Designing an antibody Fv against a DUF2794 protein

How can antibody loops grip a surface that mixes acidic side chains, hydrophobic ones and exposed backbone? That is the problem posed by this site on a DUF2794 domain-containing protein from Alphaproteobacteria.

Target: MSHMNVTRKQTKAFYFSRAELSVILSAYATRVANSDWRDYALDHIANCAIFSIFRHTHEQPLFTIEKHRQKGKDKALFMLRDRQKILFKGTKLSDLISYLHRLPRLVK

Starting Fv: VH: EVKLVESGGGLVQPGGSLKLSCAASGITLSNHYMSWVRQTPEKRLEWVAYISYNGDLIYYPDTVKGRFTISRDNAKNSLYLQMSSLRSEDTAMYYCARLGYGLSSSSRSAVWGAGTTVTVSS VL: DIQMTQSPSSLSASLGGKVTITCKASQDISFILAWYQHKPGKGPRLLIQYSSRLLPDIPSRFTGSGSGRDYSFSISNLEPEDIAIYYCLQYAGDPTFGGGTQLEIK

The predicted pose of the binder on its target:
Amino acid sequence: MSHMNVTRKQTKAFYFSRAELSVILSAYATRVANSDWRDYALDHIANCAIFSIFRHTHEQPLFTIEKHRQKGKDKALFMLRDRQKILFKGTKLSDLISYLHRLPRLVK
Amino acid sequence: EVKLVESGGGLVQPGGSLKLSCAASGITLSNHYMSWVRQTPEKRLEWVAYISYNGDLIYYPDTVKGRFTISRDNAKNSLYLQMSSLRSEDTAMYYCARLGYGLSSSSRSAVWGAGTTVTVSS
Amino acid sequence: DIQMTQSPSSLSASLGGKVTITCKASQDISFILAWYQHKPGKGPRLLIQYSSRLLPDIPSRFTGSGSGRDYSFSISNLEPEDIAIYYCLQYAGDPTFGGGTQLEIK
């Protein structure tokens, strides 16, 4: 029996899944008790979902956790940024979260 | 008090160019993702540009891609929209806006200016 | 792009009454929808984010609900200040607005 190749239409909506957001919010909550993390925002634009972490409500984010749609690929690209540079890139959110937990050693 | 004030609108012929400016006060733009949104004469709202707080992420809809350029000058606390190859369908009220916070742990609300009118007509 | 079909395009209702506006998305947008109020001479005002989360300082007579592709917005106890155009906005992908609903009060 021959295989039918079905080209899957890529959806135009792009956001953190429920599981992904749960992981991000859990990591945020763990750090807010013991750090300068005071606020967050969740944004969606174009091919990117952005979770921003703030020290103070009206400042530039300390960090952003970003999910990027990759052209022609099934897997999203996760990025962690601080105010100056990309700190992490990878296709596994769990790896980003592990890196995030180590941040005091990397920033200081 | 937070204010966004757009300027630079006016009457322009088809094929022409305009540069819109947005001056912010009471808010530090380098802390925010910013957008331009327009309202057509038919009262439709259309997003036309997005820029991240440091300019690393910039997005446009296909309707303006290649013709419009969003930029920011964080030192001047200003946002810009360079429009070129203008068409009659670009006639609209143009708003500078902070749209970027869909869900927040604090009282972060959208901020919009009052708009500047662009008319593209012979 | 994700299309938003907003209905009705215009509404007329009595003071103290209740109105409901709907938006239907061309695909599942997973609650990533906002409701805006727009009055002439002013910038749009965000009322509701994430389908049902009321912004600070917005009266509780404004409500939002829905899931998947289908979303609703209601205003109860209508006041003269509610005369405006109302828009839904999805931001699960490239932002797109519904066509707007002009609210008038008899």

Every structure here is computed, and so is every binding outcome; nothing is measured. HC and LC mark the binder's heavy and light chains, each numbered sequentially, and unmarked residues belong to the target. Each candidate is built on, and compared with, the current lead.

1. With HC Tyr101 to Trp and LC Ser30 to Thr, does the binder hold on as well as before? Prediction: no, it holds less well. The backbone hydrogen bond from HC Tyr101 to Asp43 disappears, while LC Thr30 preserves the contact with Tyr15. The bulkier ring may fit poorly, though neither mutation is tested alone.

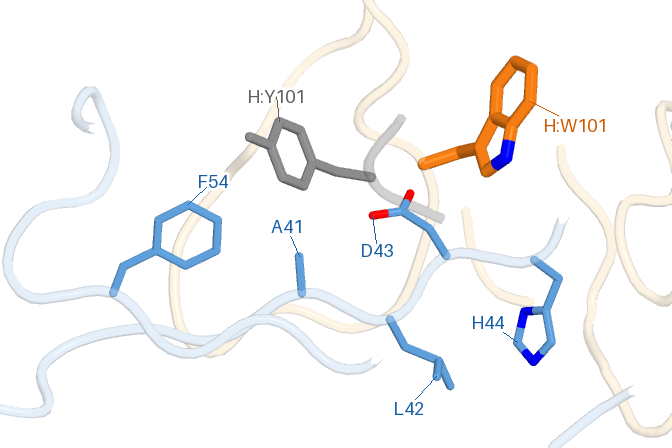
HC Tyr101 to Trp near Leu42, Asp43 and His44, with the old side chain gray, the new orange and target residues blue. Dashes in these pictures mark polar contacts in a single prediction; the text follows the consensus of the predictions, so the two can differ.

2. Is HC Ser105 to Asp affinity-enhancing, affinity-reducing or neutral? Prediction: neutral. A hydrogen bond to Asp39 gives way to contact between like charges, seemingly at little cost. The current lead stays.

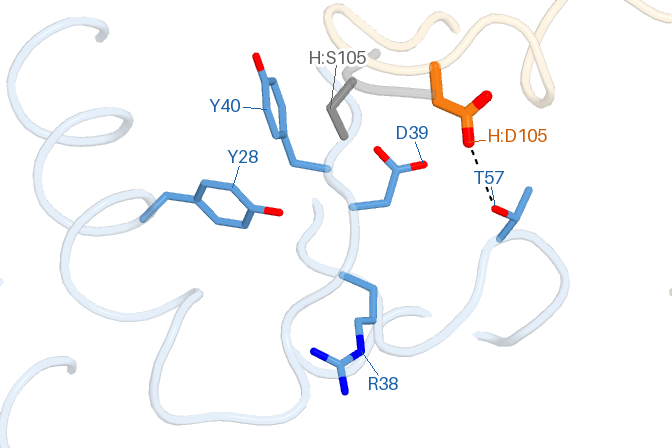
HC Ser105 to Asp near Arg38, Asp39 and Tyr40.

3. Would you expect HC Ser30 to Arg with HC Asn31 to Ser to help engagement? Prediction: yes, it should help. In CDR-H1, the arginine turns a glancing touch on Gln60 into packing. The serine trades hydrogen bonds with the His58 and Gln60 backbone for one with Thr57, and meets Phe54. The pair, sharing the credit, is carried forward.

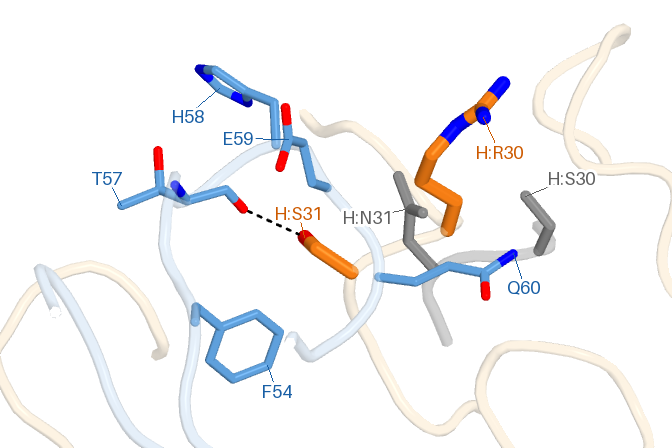
HC Ser30 to Arg and HC Asn31 to Ser beside Phe54 and the Thr57–Gln60 loop.

4. What do HC Arg30 to Thr and HC Ser31 to Asp do to affinity? Prediction: it falls sharply. The model cannot place the binder reliably. Losing the arginine's reach to Gln60 and putting an acid near Glu59 are plausible causes.

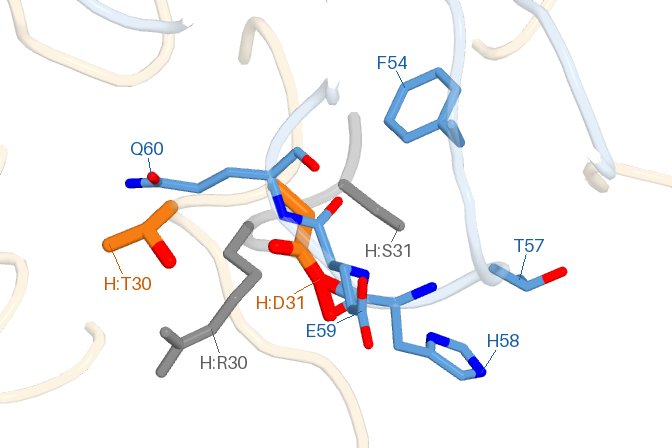
HC Arg30 to Thr and HC Ser31 to Asp near His58, Glu59 and Gln60.

5. Does the grip survive HC Arg108 to Ser with LC Pro95 to Arg? Prediction: yes, about as well as before. The heavy chain loses a salt bridge to Asp39 and contact with Phe54, while LC Arg95 exchanges proline's contact with Ile45 for a salt bridge to Asp43. These may offset each other; neither mutation is kept.

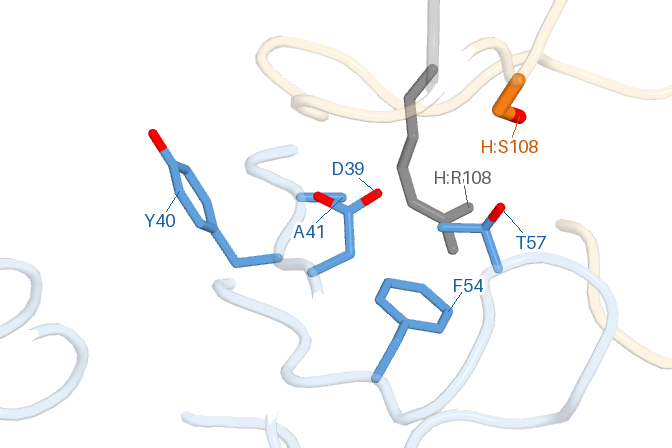
HC Arg108 to Ser near Asp39, Ala41 and Phe54.

6. How would you classify HC Tyr59 to Arg? Prediction: strongly affinity-reducing. The CDR-H2 tyrosine lies against Ile45 and Ala46, and with arginine no dependable complex emerges. A charge probably suits this nonpolar patch badly.

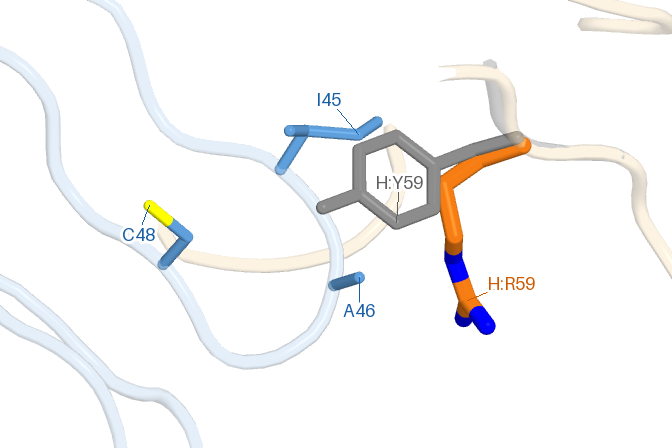
HC Tyr59 to Arg, overlaid on the earlier pose beside Ile45 and Ala46.

7. Should HC Arg108 to Thr with LC Asp28 to Glu aid engagement? Prediction: it seems unaffected, so the current lead stands. Threonine gives up the Asp39 salt bridge but hydrogen-bonds to the Tyr40 backbone, and LC Glu28 remains peripheral. Again the bridge appears replaceable.

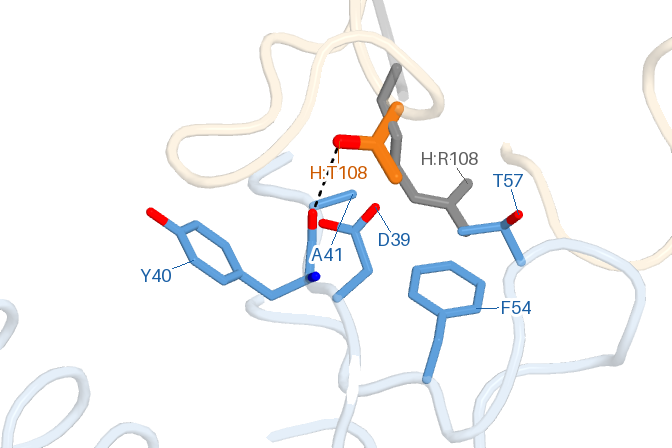
HC Arg108 to Thr near Asp39, Tyr40 and Ala41.

8. How does affinity respond to HC Thr28 to Asn with LC Ala92 to Gln? Prediction: it drops steeply. HC Asn28 adds a hydrogen bond to the His58 backbone, but LC Gln92 lacks alanine's main-chain bond with Phe14, and LC Ile32 leaves Tyr15. The light chain's losses may matter more.

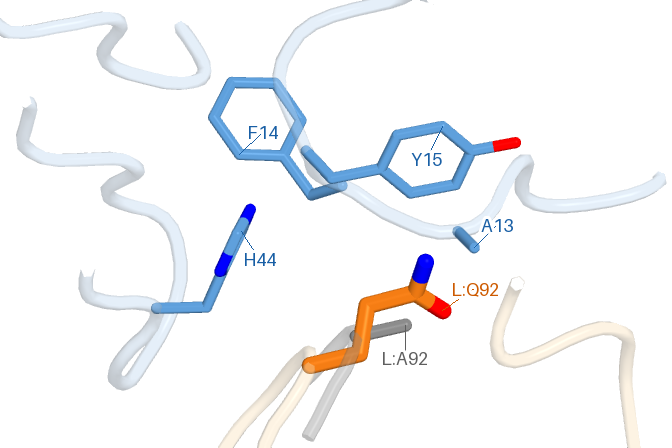
LC Ala92 to Gln beside Ala13, Phe14 and Tyr15.

9. With HC Asp56 to Arg and HC Arg98 to Asn, is the target held as firmly? Prediction: yes, and more firmly. HC Asp56 has no stable contact, whereas arginine forms a salt bridge with Glu66, despite lying against Arg81. HC Asn98 surrenders a salt bridge to Asp43. Their separate contributions are unknown, and both join the current lead.

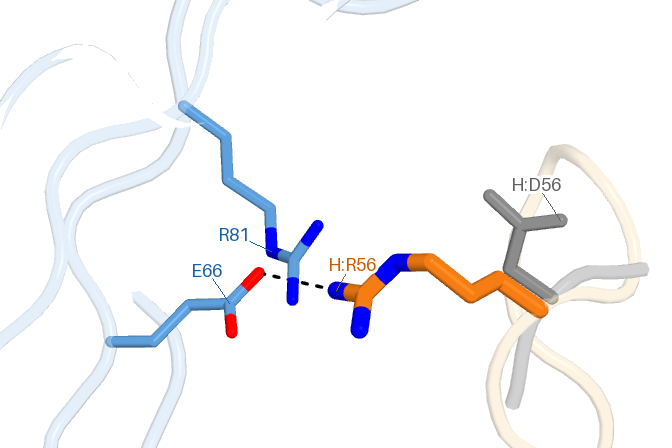
HC Asp56 to Arg near Glu66 and Arg81.

10. Does HC Tyr50 to Lys enhance affinity, reduce it or leave it alone? Prediction: it reduces it greatly, leaving the binder's placement uncertain. This CDR-H2 tyrosine hydrogen-bonds to Asp43 and rests on Ile45. Lysine could in principle pair with the acid, but its charge is probably unwelcome beside Ile45.

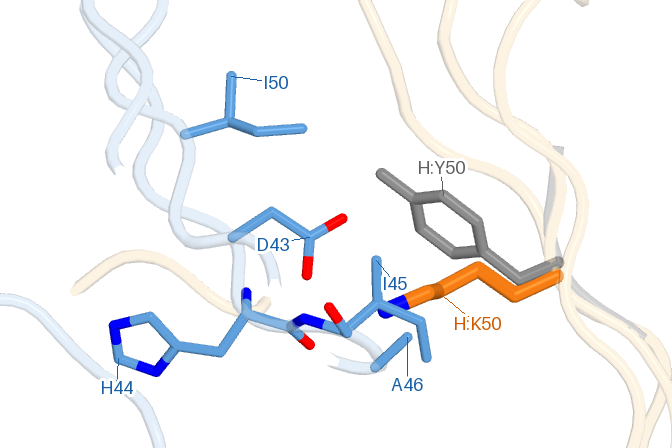
HC Tyr50 to Lys, overlaid on the earlier pose near Asp43 and Ile45.

11. Would LC Ala92 to Gln help by itself? Prediction: no, it should hinder engagement. Glutamine reaches Lys12, but the main-chain bond with Phe14 vanishes again, and LC Ile2 loses Lys12 and Ala13. A small CDR-L3 residue apparently lets the backbones approach, which may partly explain candidate 8.

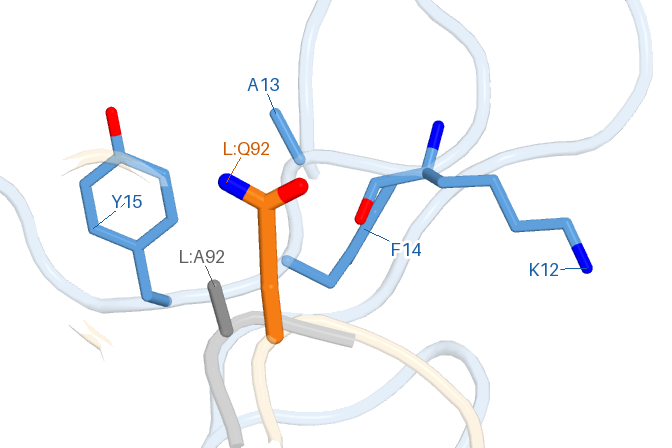
LC Ala92 to Gln beside the Lys12–Tyr15 stretch.

12. What is the effect of HC Tyr50 to Arg on affinity? Prediction: a large decrease. No credible pose replaces the one in which tyrosine meets Asp43 and Ile45. As with lysine, nearby Asp43 seems unable to compensate for a positive charge here.

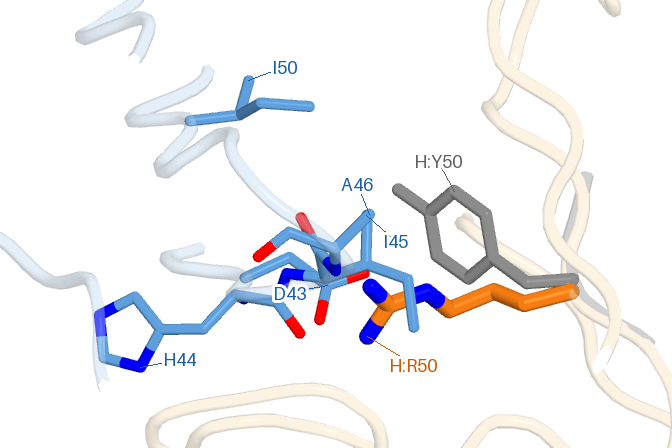
HC Tyr50 to Arg, overlaid on the earlier pose near Asp43 and Ile45.

13. Does HC Tyr59 to Leu keep the same hold? Prediction: no, a weaker one. Leucine retains Ile45 but misses Ala46. It costs less than arginine does, suggesting that hydrophobicity matters and the ring's broader coverage adds to it.

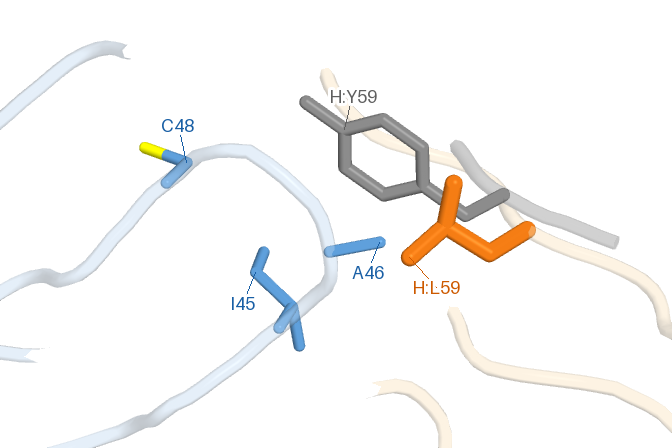
HC Tyr59 to Leu beside Ile45 and Ala46.

14. Where would you class HC Leu57 to Tyr with LC Phe31 to Tyr? Prediction: markedly affinity-reducing. HC Tyr57 improves on leucine's faint contacts, meeting Ile50 and His68 and hydrogen-bonding to Glu66. Yet LC Tyr31 only grazes Arg18, where phenylalanine packs, the binder shifts, and HC Leu103 loses Leu42. Local gains may come at the expense of overall fit.

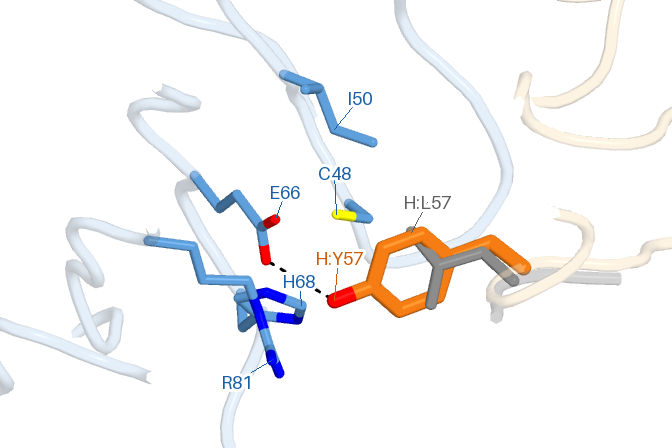
HC Leu57 to Tyr near Ile50, Glu66 and His68.

15. Do you expect HC Tyr50 to Ile with HC Tyr53 to Phe to help? Prediction: engagement looks unchanged, and neither is adopted. Isoleucine drops the Asp43 hydrogen bond but keeps Ile45, while phenylalanine adds Ser52 and Phe54 to its Pro61 contact. Nonpolar character may be the main need at HC position 50, although the second mutation could mask a loss.

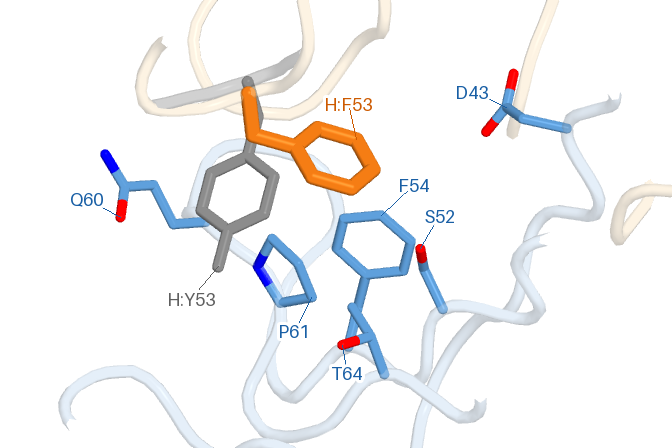
HC Tyr53 to Phe near Ser52, Phe54 and Pro61.

16. How do HC Arg56 to Gln and LC Tyr50 to Lys affect affinity? Prediction: it increases, and both are carried forward. Glutamine abandons the Glu66 salt bridge and merely brushes the Arg81–Lys85 stretch, perhaps easing repulsion from Arg81. LC position 50 makes no lasting contact either way, so the contacts explain this gain only partly.

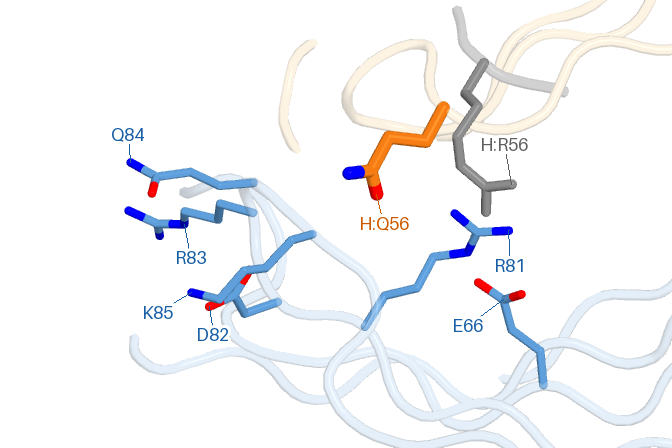
HC Arg56 to Gln near Glu66 and the Arg81–Lys85 stretch.

17. Does the binder hold on as well with HC Gly102 to Ser? Prediction: yes, and even better. This CDR-H3 position keeps its main-chain pairing with Leu42, and the new hydroxyl hydrogen-bonds to the Leu42 backbone and to His44. Serine seems small enough to add bonds without crowding. The candidate becomes the current lead.

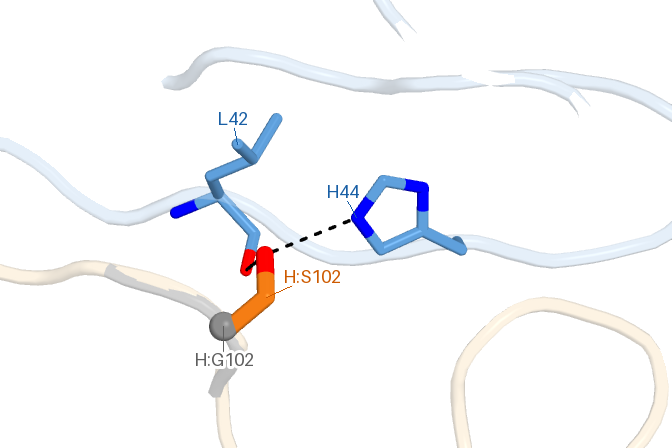
HC Gly102 to Ser beside Leu42 and His44.

18. Is HC Ser31 to Asn with HC Ser105 to Arg enhancing, reducing or neutral? Prediction: strongly affinity-reducing. Asparagine swaps the Thr57 backbone bond for bonds to His58 and Gln60. Arginine reaches the Arg38 backbone but forfeits serine's hydrogen bond to Asp39 without forming a salt bridge. Since aspartate is tolerated there, bulk may be the difficulty, though either mutation could be responsible.

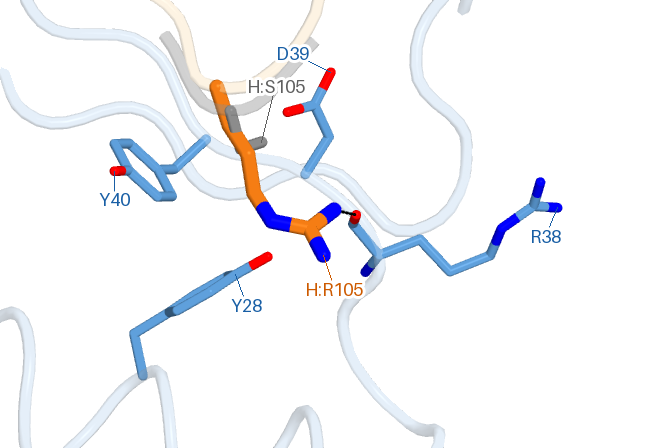
HC Ser105 to Arg near Arg38, Asp39 and Tyr40.

The best design is candidate 17, predicted to bind far better than the start, with a confidently modelled interface. It carries HC Arg30, HC Ser31, HC Gln56, HC Asn98, HC Ser102 and LC Lys50.

Final Fv: VH: EVKLVESGGGLVQPGGSLKLSCAASGITLRSHYMSWVRQTPEKRLEWVAYISYNGQLIYYPDTVKGRFTISRDNAKNSLYLQMSSLRSEDTAMYYCANLGYSLSSSSRSAVWGAGTTVTVSS VL: DIQMTQSPSSLSASLGGKVTITCKASQDISFILAWYQHKPGKGPRLLIQKSSRLLPDIPSRFTGSGSGRDYSFSISNLEPEDIAIYYCLQYAGDPTFGGGTQLEIK

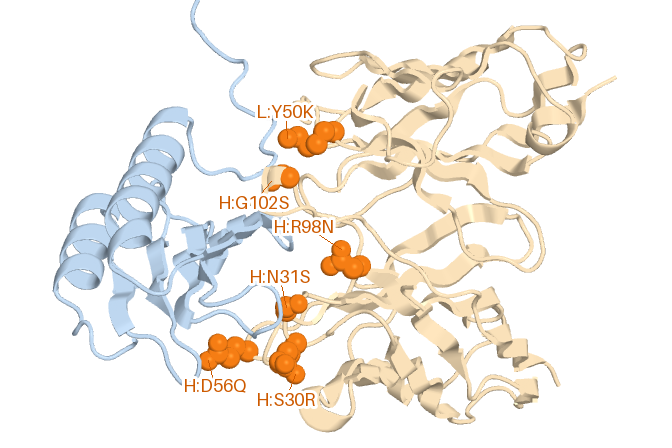
The final complex, with the target pale blue, the binder pale orange and side chains that differ from the start as orange spheres.

So what does this target want? The predictions favor a CDR-H3 running along the Asp39–His44 strand, with HC Tyr101 and HC Leu103 providing packing and small hydroxyls at HC Ser102 and HC Ser105 providing hydrogen bonds. They favor nonpolar cover for Ile45 and Ala46, supplied by HC Trp47, HC Tyr50 and especially HC Tyr59. At the edges, they favor HC Arg30 with HC Ser31 against the Thr57–Gln60 loop, a small LC Ala92 beside Tyr15 and, tentatively, a neutral HC Gln56.

They disfavor positive charges at HC positions 50 and 59, glutamine at LC position 92 and, on the evidence of paired mutations only, extra bulk at HC positions 57, 101 and 105. Salt bridges appear negotiable here, and preserving hydrophobic contacts and close backbone fit is expected to matter more.